# Redesigning a nanobody against a TIGR03067 domain: the edits and their contacts

## The starting design and how it sat

The target was a TIGR03067 domain-containing protein from a Planctomycetales bacterium; the chain shown may be one domain of a longer protein. The binder was a nanobody, a single antibody domain that reaches its target mainly through three loops, CDR1 to CDR3. Numbering runs sequentially along each chain as shown, not by an antibody scheme.

Target sequence: MLQGSWTLVSGEQDGVEIPAADLDEYHLTITGNRHLVQWAGAVLEGTHTIDESQTPIAIDSADSVGPFEGMSLKGIVELDGNQLNICFAAPGQPRPTEFTTRDNKATVLHRWKRQDQ

Starting nanobody sequence: QVQLQESGGGLVEAGGSLRLSCLGSGLFDELVIVGWFRQAPGKEREFVASIRLRTGTTNYADSVKGRFTISRDNAKNTVYLQMSSLKPEDTAVYYCAGLDENYRQVWGQGTQVTVSS

Co-folded model of the target and the binder:
Amino acid sequence: MLQGSWTLVSGEQDGVEIPAADLDEYHLTITGNRHLVQWAGAVLEGTHTIDESQTPIAIDSADSVGPFEGMSLKGIVELDGNQLNICFAAPGQPRPTEFTTRDNKATVLHRWKRQDQ
Amino acid sequence: QVQLQESGGGLVEAGGSLRLSCLGSGLFDELVIVGWFRQAPGKEREFVASIRLRTGTTNYADSVKGRFTISRDNAKNTVYLQMSSLKPEDTAVYYCAGLDENYRQVWGQGTQVTVSS
């Protein structure tokens, strides 16, 4: 179950690890099919759908605000207890098949740990 | 690939004004939000202001409300921070940063602002 508050503990963009200092800028809250992302004091909201029949599990996310409002981000998720890994391709790009950004430009991988409170 | 470059920093007397510019290159139109952040020596980086590029919606840290104005010129791929009524505590390196639709971030190199009494 994806519900809860999550802090970013690692990630990569374009095959390059996100610097540790930049991880503190991200916070994620999931309630039902809605998500709220906090980035350095800014708040972004969206909705998502999960397809557990896929391997890896598929996620489609739609932003409620932005230049691509109404477009879906295609991604994959895996949840292992209190660890949540999410990999998204940019809008219009194919869904990732692996939790890596090495072979796909404009792909992001975020690894989250559930926040206790 | 988006790149951000700040300019306009410098030395200014308390009560004075400066205008910072954040010039984007590459795929600037893929950014959803651009913000200004600052870091004083020995302190953590803090949020200053942000603007959603499509709508112009702004957000400000309480410490700068009424003194700083963030604005955009999408035709020039540029975001501005107009700083007025500057105080010595506004002294910091100011960073421009952006977030795209799949939550990837990009940071500029920073520009020094020094406010003397």

All structures and binding outcomes here were computed from predicted interfaces; nothing was measured in the laboratory.

In the starting model, CDR3 supplied most of the contacts. The binder's Leu99 packed against the target's Tyr26, Trp39 and Leu44, and its Tyr103 lay against Val37 and Leu44 while hydrogen bonding to His35 and Asp63. Next to them, the binder's Asn102 hydrogen bonded to the target backbone at Phe88 and Ala106, and its Arg104 formed a salt bridge with Asp14. From CDR1, Ile33 packed on the target's Trp39. CDR2 contributed Arg54, paired with the target's Glu69, and framework residue Arg45 paired with Asp22 and Glu25. The site therefore combined a greasy, aromatic center with polar and charged surroundings.

## Q105N

Binder residue Gln105, in CDR3, used its backbone to hydrogen bond to the target's Gln13. Its side chain hydrogen bonded to the backbone of Asp22 and to Trp39, and packed on Tyr26. The edit shortened that side chain by one carbon and kept its amide.

Predicted affinity was higher, so Q105N became the reference. Asn105 kept the backbone bond to Gln13, added another to Tyr26, and both packed on and hydrogen bonded to the Tyr26 side chain. Elsewhere, the binder's Ser50 gained packing on Ala40, while Phe37 lost its contact with Trp39. A shorter amide probably suited the space beside Tyr26 while remaining polar.

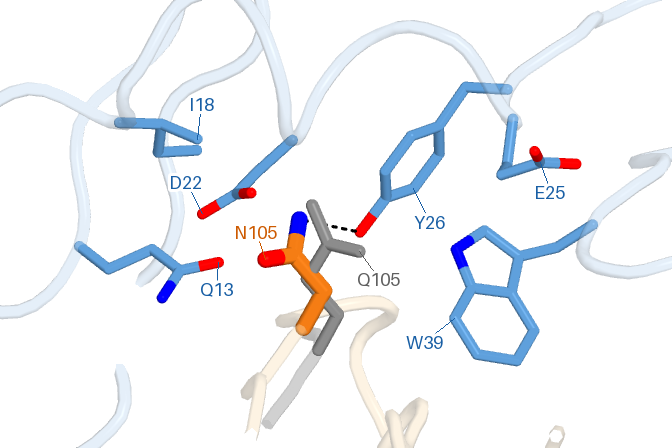
Close-up of Q105N, with the old side chain in gray, the new one in orange and target residues in blue, including Gln13, Asp22, Tyr26 and Trp39. In every panel, a dashed line is a polar contact in that particular model; only those that persist from model to model count as bonds in the text.

## V32T/I33R

Both edits fell in CDR1. In the reference, the binder's Val32 packed on the target's Pro67 and Phe68, and Ile33 packed on Trp39 and Leu44. Threonine brought a hydroxyl to the first position, and arginine a long, charged chain to the second.

This variant was expected to be a far weaker binder, and the reference stayed in place. The model gave no reliable placement for either new residue. A charge where Ile33 had met greasy target side chains is a plausible cause, but the pair does not show how much each edit contributed.

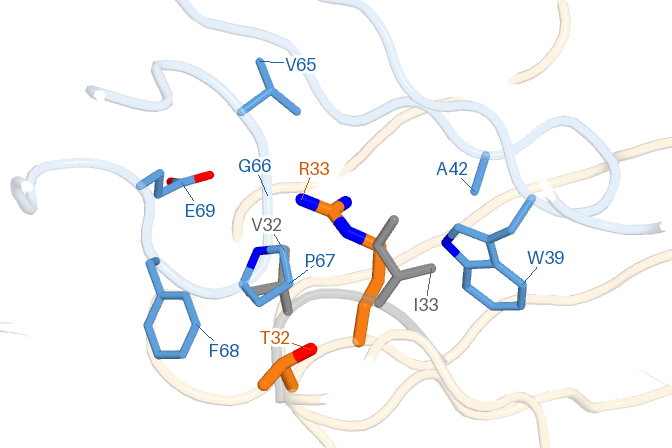
Close-up of V32T/I33R, with target residues including Trp39, Ala42, Pro67 and Phe68.

## I33P

Here position 33 changed alone. The binder's Ile33 still packed on the target's Trp39 and Leu44, and proline replaced it with a compact ring that restricts the backbone.

Predicted affinity was much lower, and the reference was kept. No trustworthy pose emerged from which to read new contacts. Proline is fairly greasy, so lost hydrophobicity alone seems an unlikely explanation; its stiff backbone may have disturbed the loop.

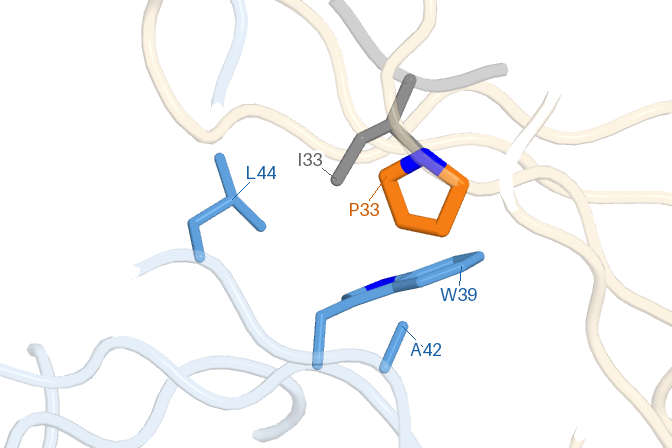
Close-up of I33P, with the target's Trp39, Ala42 and Leu44.

## Y103Q

Tyr103, in the binder's CDR3, made a backbone hydrogen bond to the target's Tyr26, and its ring packed on Val37, Leu44 and Leu73. Glutamine kept a polar end but removed the ring.

The variant was expected to bind far more weakly, leaving the reference unchanged. Its predicted placement was too uncertain to assign contacts to Gln103. The likely loss was the aromatic surface that had covered those three greasy target residues.

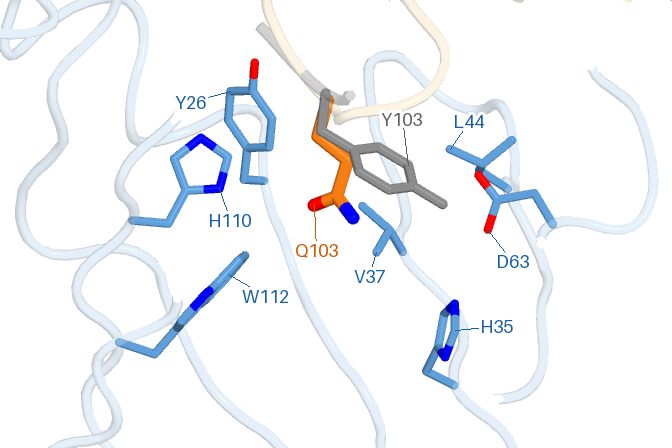
Close-up of Y103Q, with target residues including Tyr26, Val37, Leu44 and Asp63.

## G35L/L99F

Gly35, at the end of the binder's CDR1, made only slight contact with the target's Trp39. Leu99, in CDR3, packed on Tyr26 and Trp39. Leucine gave position 35 a side chain, and phenylalanine put a ring at position 99.

Predicted affinity fell sharply, and the reference carried on. Neither new residue could be placed with confidence. Both edits added bulk near Trp39, so crowding is a reasonable inference, though either one could have been responsible.

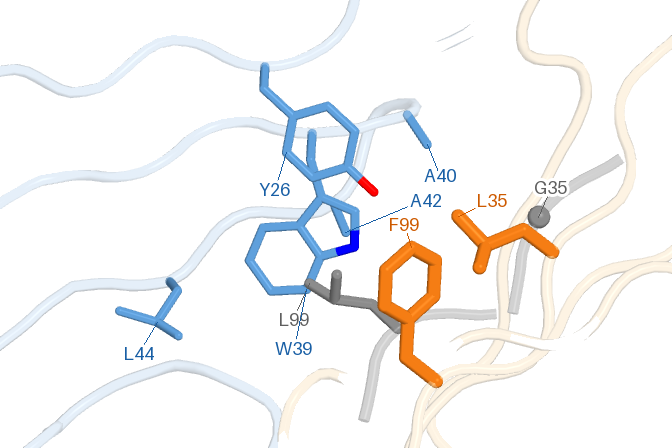
Close-up of G35L/L99F, with target residues including Tyr26, Trp39 and Leu44.

## D100E/R104S

The binder's Asp100 had no steady contact with the target. Arg104, also in CDR3, packed on the target's Gln13, Ala106 and Val108 and formed a salt bridge with Asp14. Glutamate preserved the charge at position 100, whereas serine removed both length and charge at position 104.

This variant was expected to be a much weaker binder, so the reference did not change. The model offered no dependable view of the new contacts. Serine cannot form a salt bridge with Asp14, which may explain much of the drop, but D100E was not tested separately.

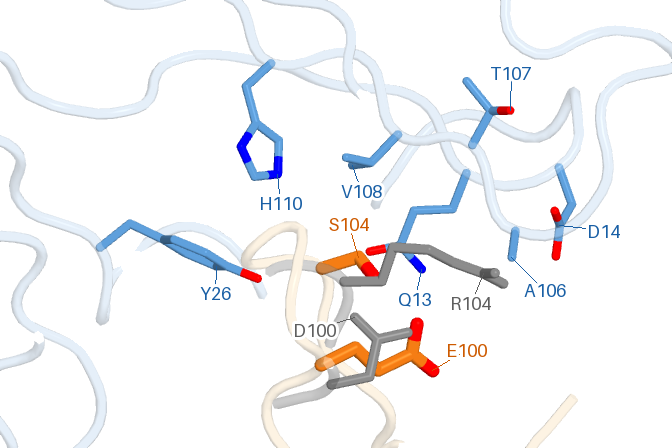
Close-up of D100E/R104S, the variant laid onto the reference pose, with target residues including Gln13, Asp14, Ala106 and Val108.

## R52I/L99R

Arg52, in the binder's CDR2, made marginal contact with the target's Ala42, Val43, Leu44 and Pro67. Leu99 packed on Tyr26 and Trp39. The edits removed a positive charge from CDR2 and placed one in CDR3.

Predicted affinity was far lower, and the reference held. Neither Ile52 nor Arg99 had a reliable modelled position. Arginine may have been a poor replacement for a greasy side chain between the target's aromatics, but the pairing leaves the effect of R52I open.

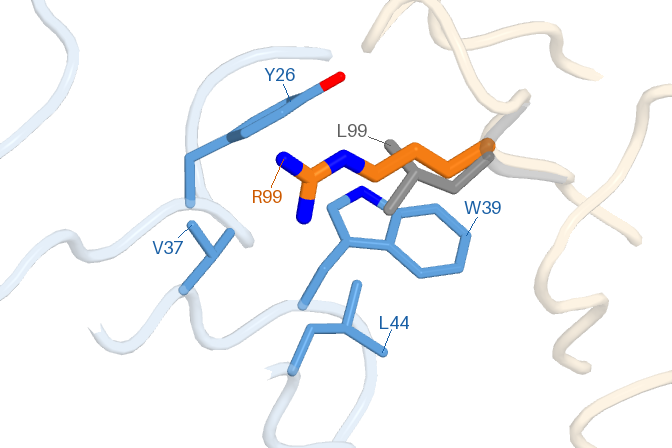
Close-up of L99R, the variant laid onto the reference pose, with the target's Tyr26, Val37, Trp39 and Leu44.

## Y103V

Position 103 changed again, this time alone to valine. The binder's Tyr103 had packed on the target's Val37, Leu44 and Leu73, with a backbone hydrogen bond to Tyr26. Valine stayed greasy but was much smaller.

The variant was expected to be a far weaker binder, and the reference remained. The prediction did not settle on an interface for Val103. As with glutamine, the ring was gone, which suggests that greasiness alone could not replace it.

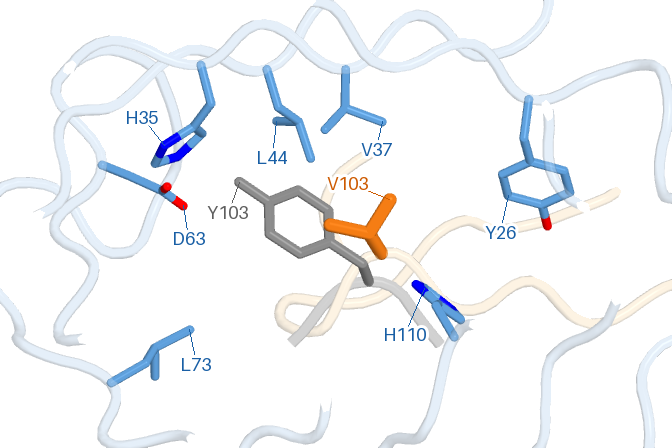
Close-up of Y103V, with target residues including Tyr26, Val37, Leu44 and Leu73.

## A97G

Ala97, at the start of the binder's CDR3, packed its methyl group on the target's Trp39. Glycine removed that methyl.

Predicted affinity was essentially unchanged, and the edit was not carried forward. Gly97 made only a glancing contact with Trp39. Around it, the binder's Phe37 regained packing on Trp39 and Tyr103 gained a hydrogen bond to Asp63, while Phe47 lost packing on Gly41 and the binder's Glu44 came near the like-charged Asp24. A lost methyl is a small change, and these shifts may have roughly balanced.

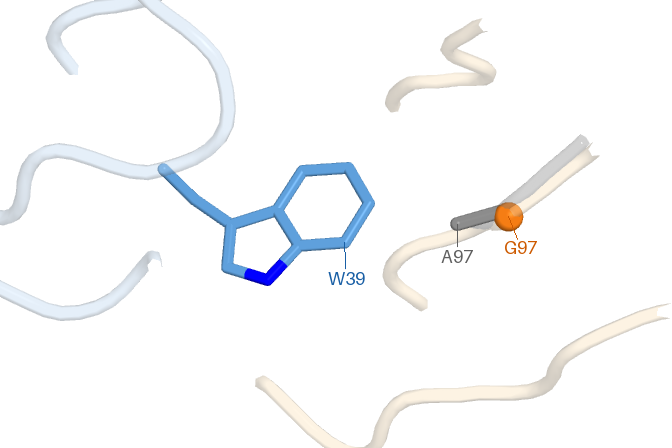
Close-up of A97G, with the target's Trp39.

## G98E

Gly98, the next residue in the binder's CDR3, only grazed the target's Trp39. Glutamate introduced a long, negatively charged side chain.

This variant was expected to bind much more weakly, and the reference was retained. No confident arrangement showed where Glu98 would go. There may have been little room for a side chain at this point in the loop.

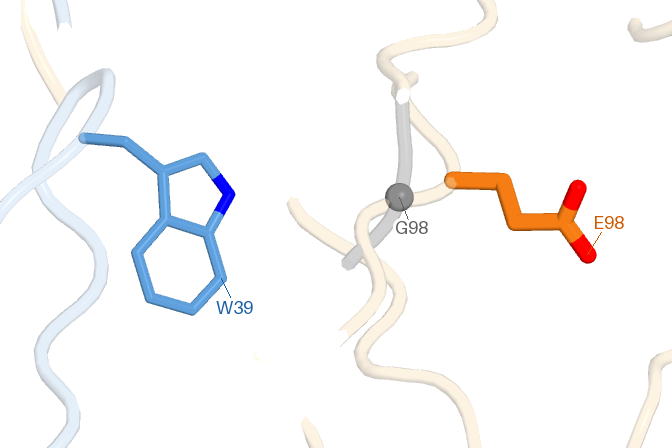
Close-up of G98E, with the target's Trp39.

## S50G

Ser50, in the binder's CDR2, hydrogen bonded through its side chain to the target backbone at Ala40 and also packed on that residue. Glycine left no side chain there.

Predicted affinity dropped by a large margin, so the reference stood. The variant's pose was too uncertain to interpret. The lost hydrogen bond to Ala40 is the simplest candidate for the cause.

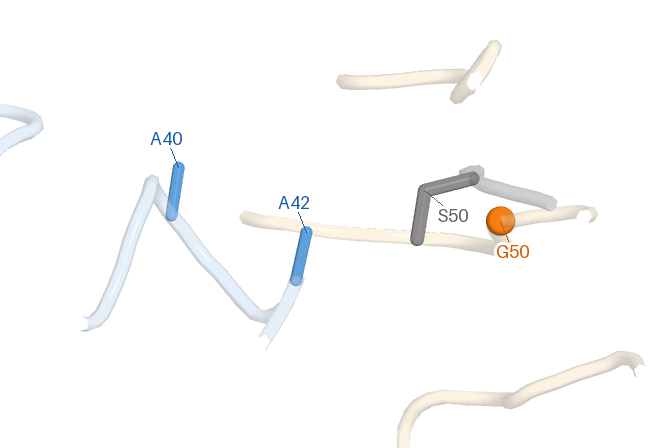
Close-up of S50G, with the target's Ala40 and Ala42.

## N105M

This edit returned to the residue introduced by Q105N. The binder's Asn105 made backbone hydrogen bonds to the target's Gln13 and Tyr26, and its side chain hydrogen bonded to and packed on Tyr26. Methionine exchanged the amide for a longer, greasy chain.

The variant was expected to be a far weaker binder, and Asn105 stayed in the reference. Met105 had no well-defined predicted position. Methionine cannot replace the amide's hydrogen bond to Tyr26, which probably mattered.

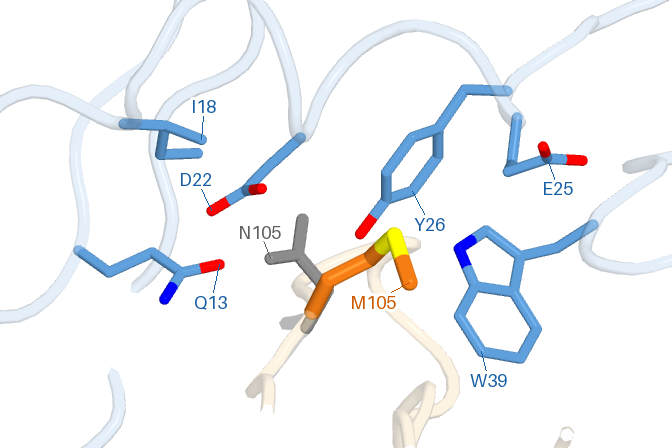
Close-up of N105M, the variant laid onto the reference pose, with target residues including Gln13, Asp22, Tyr26 and Trp39.

## G98V

The binder's Gly98, with its slight contact to the target's Trp39, was changed to valine, which is branched and uncharged.

Predicted affinity was again much lower, and the reference did not move. The model could not place Val98 securely. Since valine carries no charge, the result fits a limit on side-chain bulk at this position.

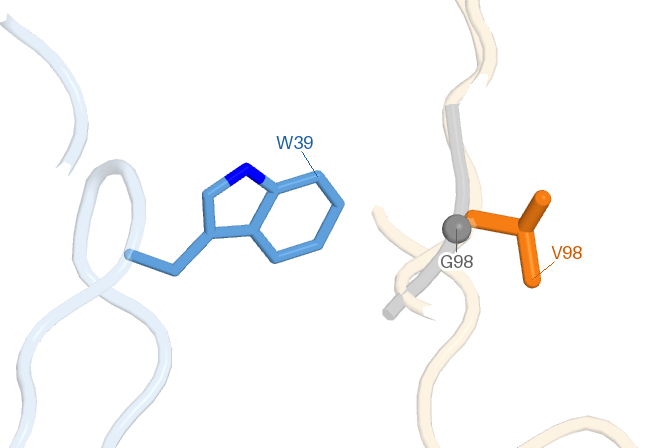
Close-up of G98V, with the target's Trp39.

## V32F/E101V

The binder's Val32, in CDR1, packed on the target's Pro67 and Phe68. Its Glu101, in CDR3, packed on Phe68 and Pro91. Phenylalanine enlarged the first side chain, while valine made the second smaller and uncharged.

This variant was expected to be far weaker, and the reference was unchanged. Neither residue received a confident placement. Phenylalanine may have been too large beside Pro67 and Phe68, but the two edits cannot be separated.

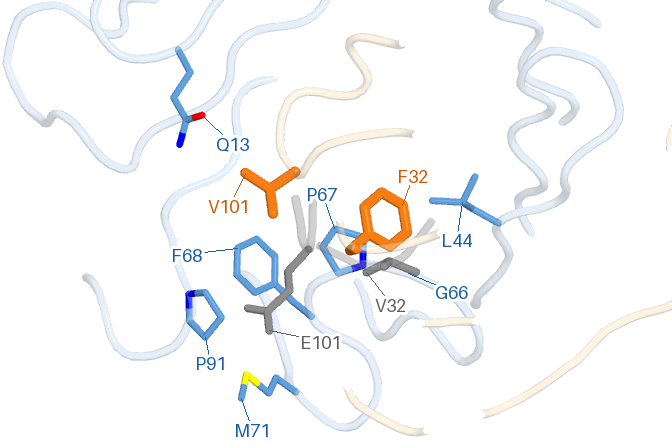
Close-up of V32F/E101V, with target residues including Leu44, Pro67, Phe68 and Pro91.

## Y103I

Isoleucine took the place of the binder's Tyr103, whose ring packed on the target's Val37, Leu44 and Leu73 and whose backbone hydrogen bonded to Tyr26. It offered more greasy surface than valine, but no ring.

Predicted affinity was far lower, and Tyr103 remained in the reference. No reliable contacts could be read for Ile103. The extra bulk relative to valine evidently did not make up for the missing aromatic ring in the prediction.

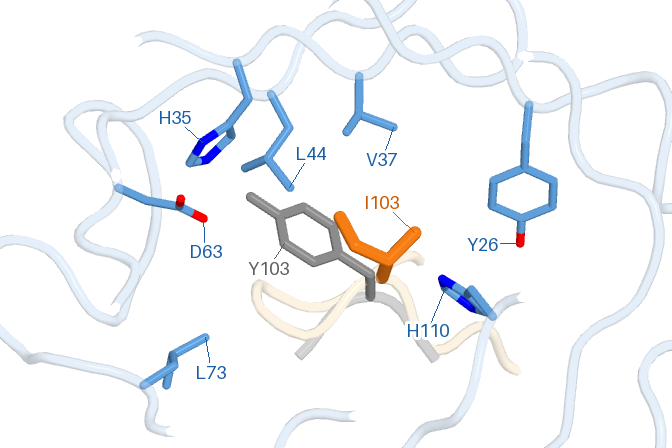
Close-up of Y103I, with target residues including Tyr26, Val37, Leu44 and Leu73.

## N102P

Asn102, in the binder's CDR3, packed on the target's Leu73, Ala89 and Ala90, and its side chain hydrogen bonded to the backbone of Ala106. Proline removed the amide and stiffened the chain.

The variant was expected to be a much weaker binder, so the reference persisted. Its interface was not predicted with confidence. Proline's side chain cannot form the hydrogen bond to Ala106, a likely part of the loss.

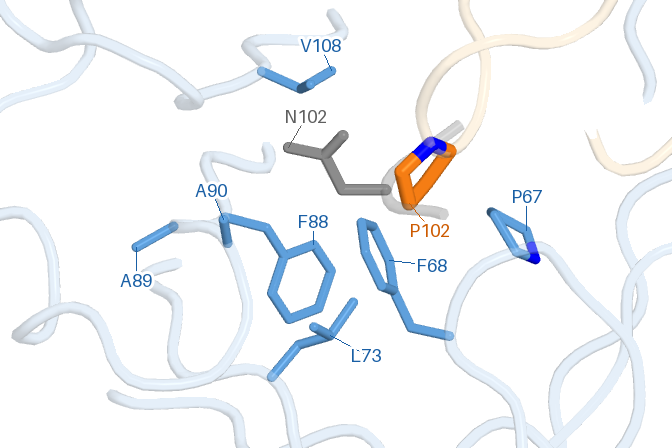
Close-up of N102P, with target residues including Leu73, Ala89 and Ala90.

## T55D

Thr55, in the binder's CDR2, had no steady contact with the target. Aspartate introduced a negative charge.

Predicted affinity was higher, and T55D joined Q105N in the reference. Asp55 still made no steady contact; the only recorded gain was packing of the binder's Arg52 on the target's Ala42. The contacts do not really explain the improvement.

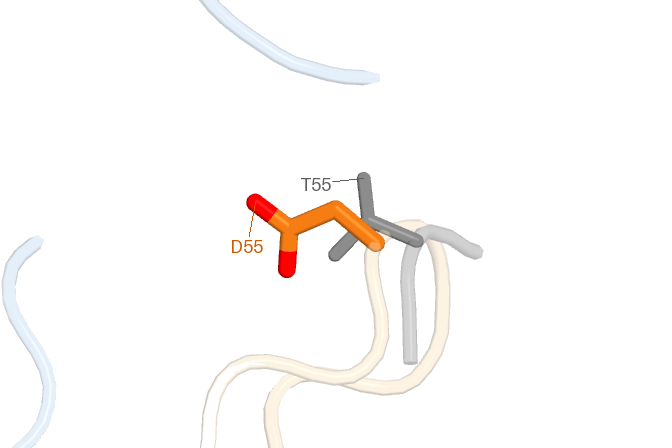
Close-up of T55D; no target residue lies close enough to be drawn.

## N59S/L99A

Asn59, in the binder's CDR2, hydrogen bonded through its side chain to the backbone of the target's Gly41 and packed on the same residue. Leu99 packed on Tyr26 and Trp39. Serine and alanine shortened both side chains.

This variant was expected to bind far more weakly, and the reference was kept. The new residues could not be located reliably. Alanine offers much less greasy surface to Tyr26 and Trp39, but the contribution of N59S remains unknown.

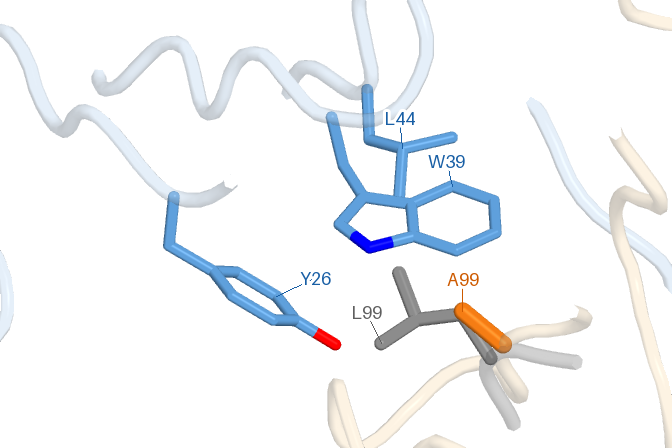
Close-up of L99A, with the target's Tyr26, Trp39 and Leu44.

## R52I/E101S

The binder's Arg52 packed on the target's Ala42 and hydrogen bonded through its side chain to the backbone of Val43. Glu101 packed on Phe68 and Pro91. Isoleucine and serine removed one positive and one negative charge.

Predicted affinity was higher, and both edits entered the reference. Ile52 kept its packing on Ala42 without the bond to Val43. Ser101 packed on Pro67 and Pro91, and the binder's Arg54 gained a side-chain hydrogen bond to the backbone of Gly66. Uncharged side chains may suit these largely nonpolar neighbors, though the credit cannot be divided between the edits.

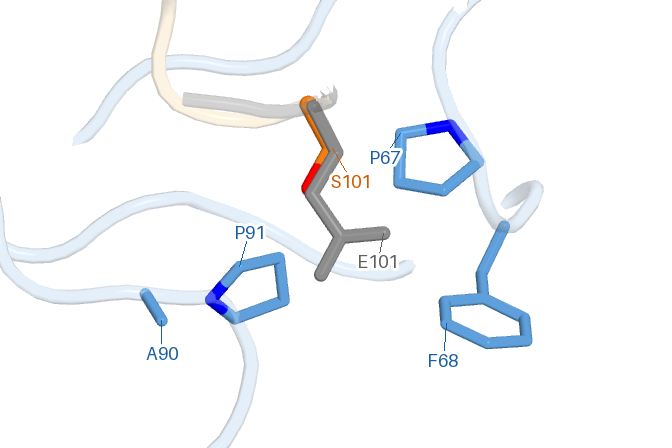
Close-up of E101S, with the target's Pro67, Phe68, Ala90 and Pro91.

## The final design

The best design overall carried Q105N, T55D, R52I and E101S. Its predicted affinity was much higher than that of the starting nanobody, and its interface was modelled with confidence.

Final nanobody sequence: QVQLQESGGGLVEAGGSLRLSCLGSGLFDELVIVGWFRQAPGKEREFVASIILRDGTTNYADSVKGRFTISRDNAKNTVYLQMSSLKPEDTAVYYCAGLDSNYRNVWGQGTQVTVSS

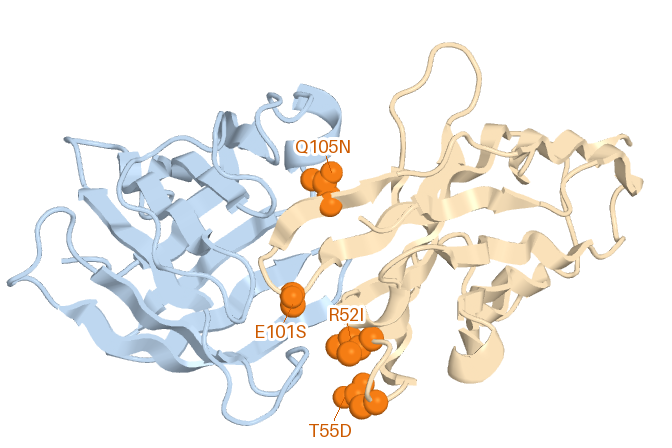
The whole final complex, with the target in pale blue, the binder in pale orange and the side chains that differ from the start as orange spheres.

## What this target wants from a binder

The predictions favored a binder that covered the target's greasy center and met its polar edges with well-matched side chains. Position 103 gave the clearest lesson: tyrosine was favored over glutamine, valine and isoleucine, each tested alone, so an aromatic ring should be kept against Val37, Leu44 and Leu73. Ile33 also deserves protection, since proline alone was strongly disfavored. Leucine looked best at position 99, beside Tyr26 and Trp39, but every replacement there came with another edit.

Several positions called for small or polar residues. Position 105 favored a short amide, with asparagine ahead of glutamine and methionine strongly disfavored. Ser50 and Asn102 were worth keeping for their side-chain hydrogen bonds to the target backbone at Ala40 and Ala106. Gly98 should stay glycine, as both glutamate and valine fared badly, while position 97 accepted alanine or glycine about equally. Arg104 is best retained for its salt bridge with Asp14, although its only replacement was paired with D100E.

In CDR2, aspartate at position 55 was favored for reasons the contacts leave unclear. Isoleucine at 52 and serine at 101 were favored together, not proven separately. The evidence on Val32, Gly35 and Asn59 is weaker still, because each changed only alongside another residue. Overall, the predictions advise against removing the ring at 103, adding bulk at 98, placing proline at 33 or 102, or giving up the polar side chains at 50 and 105.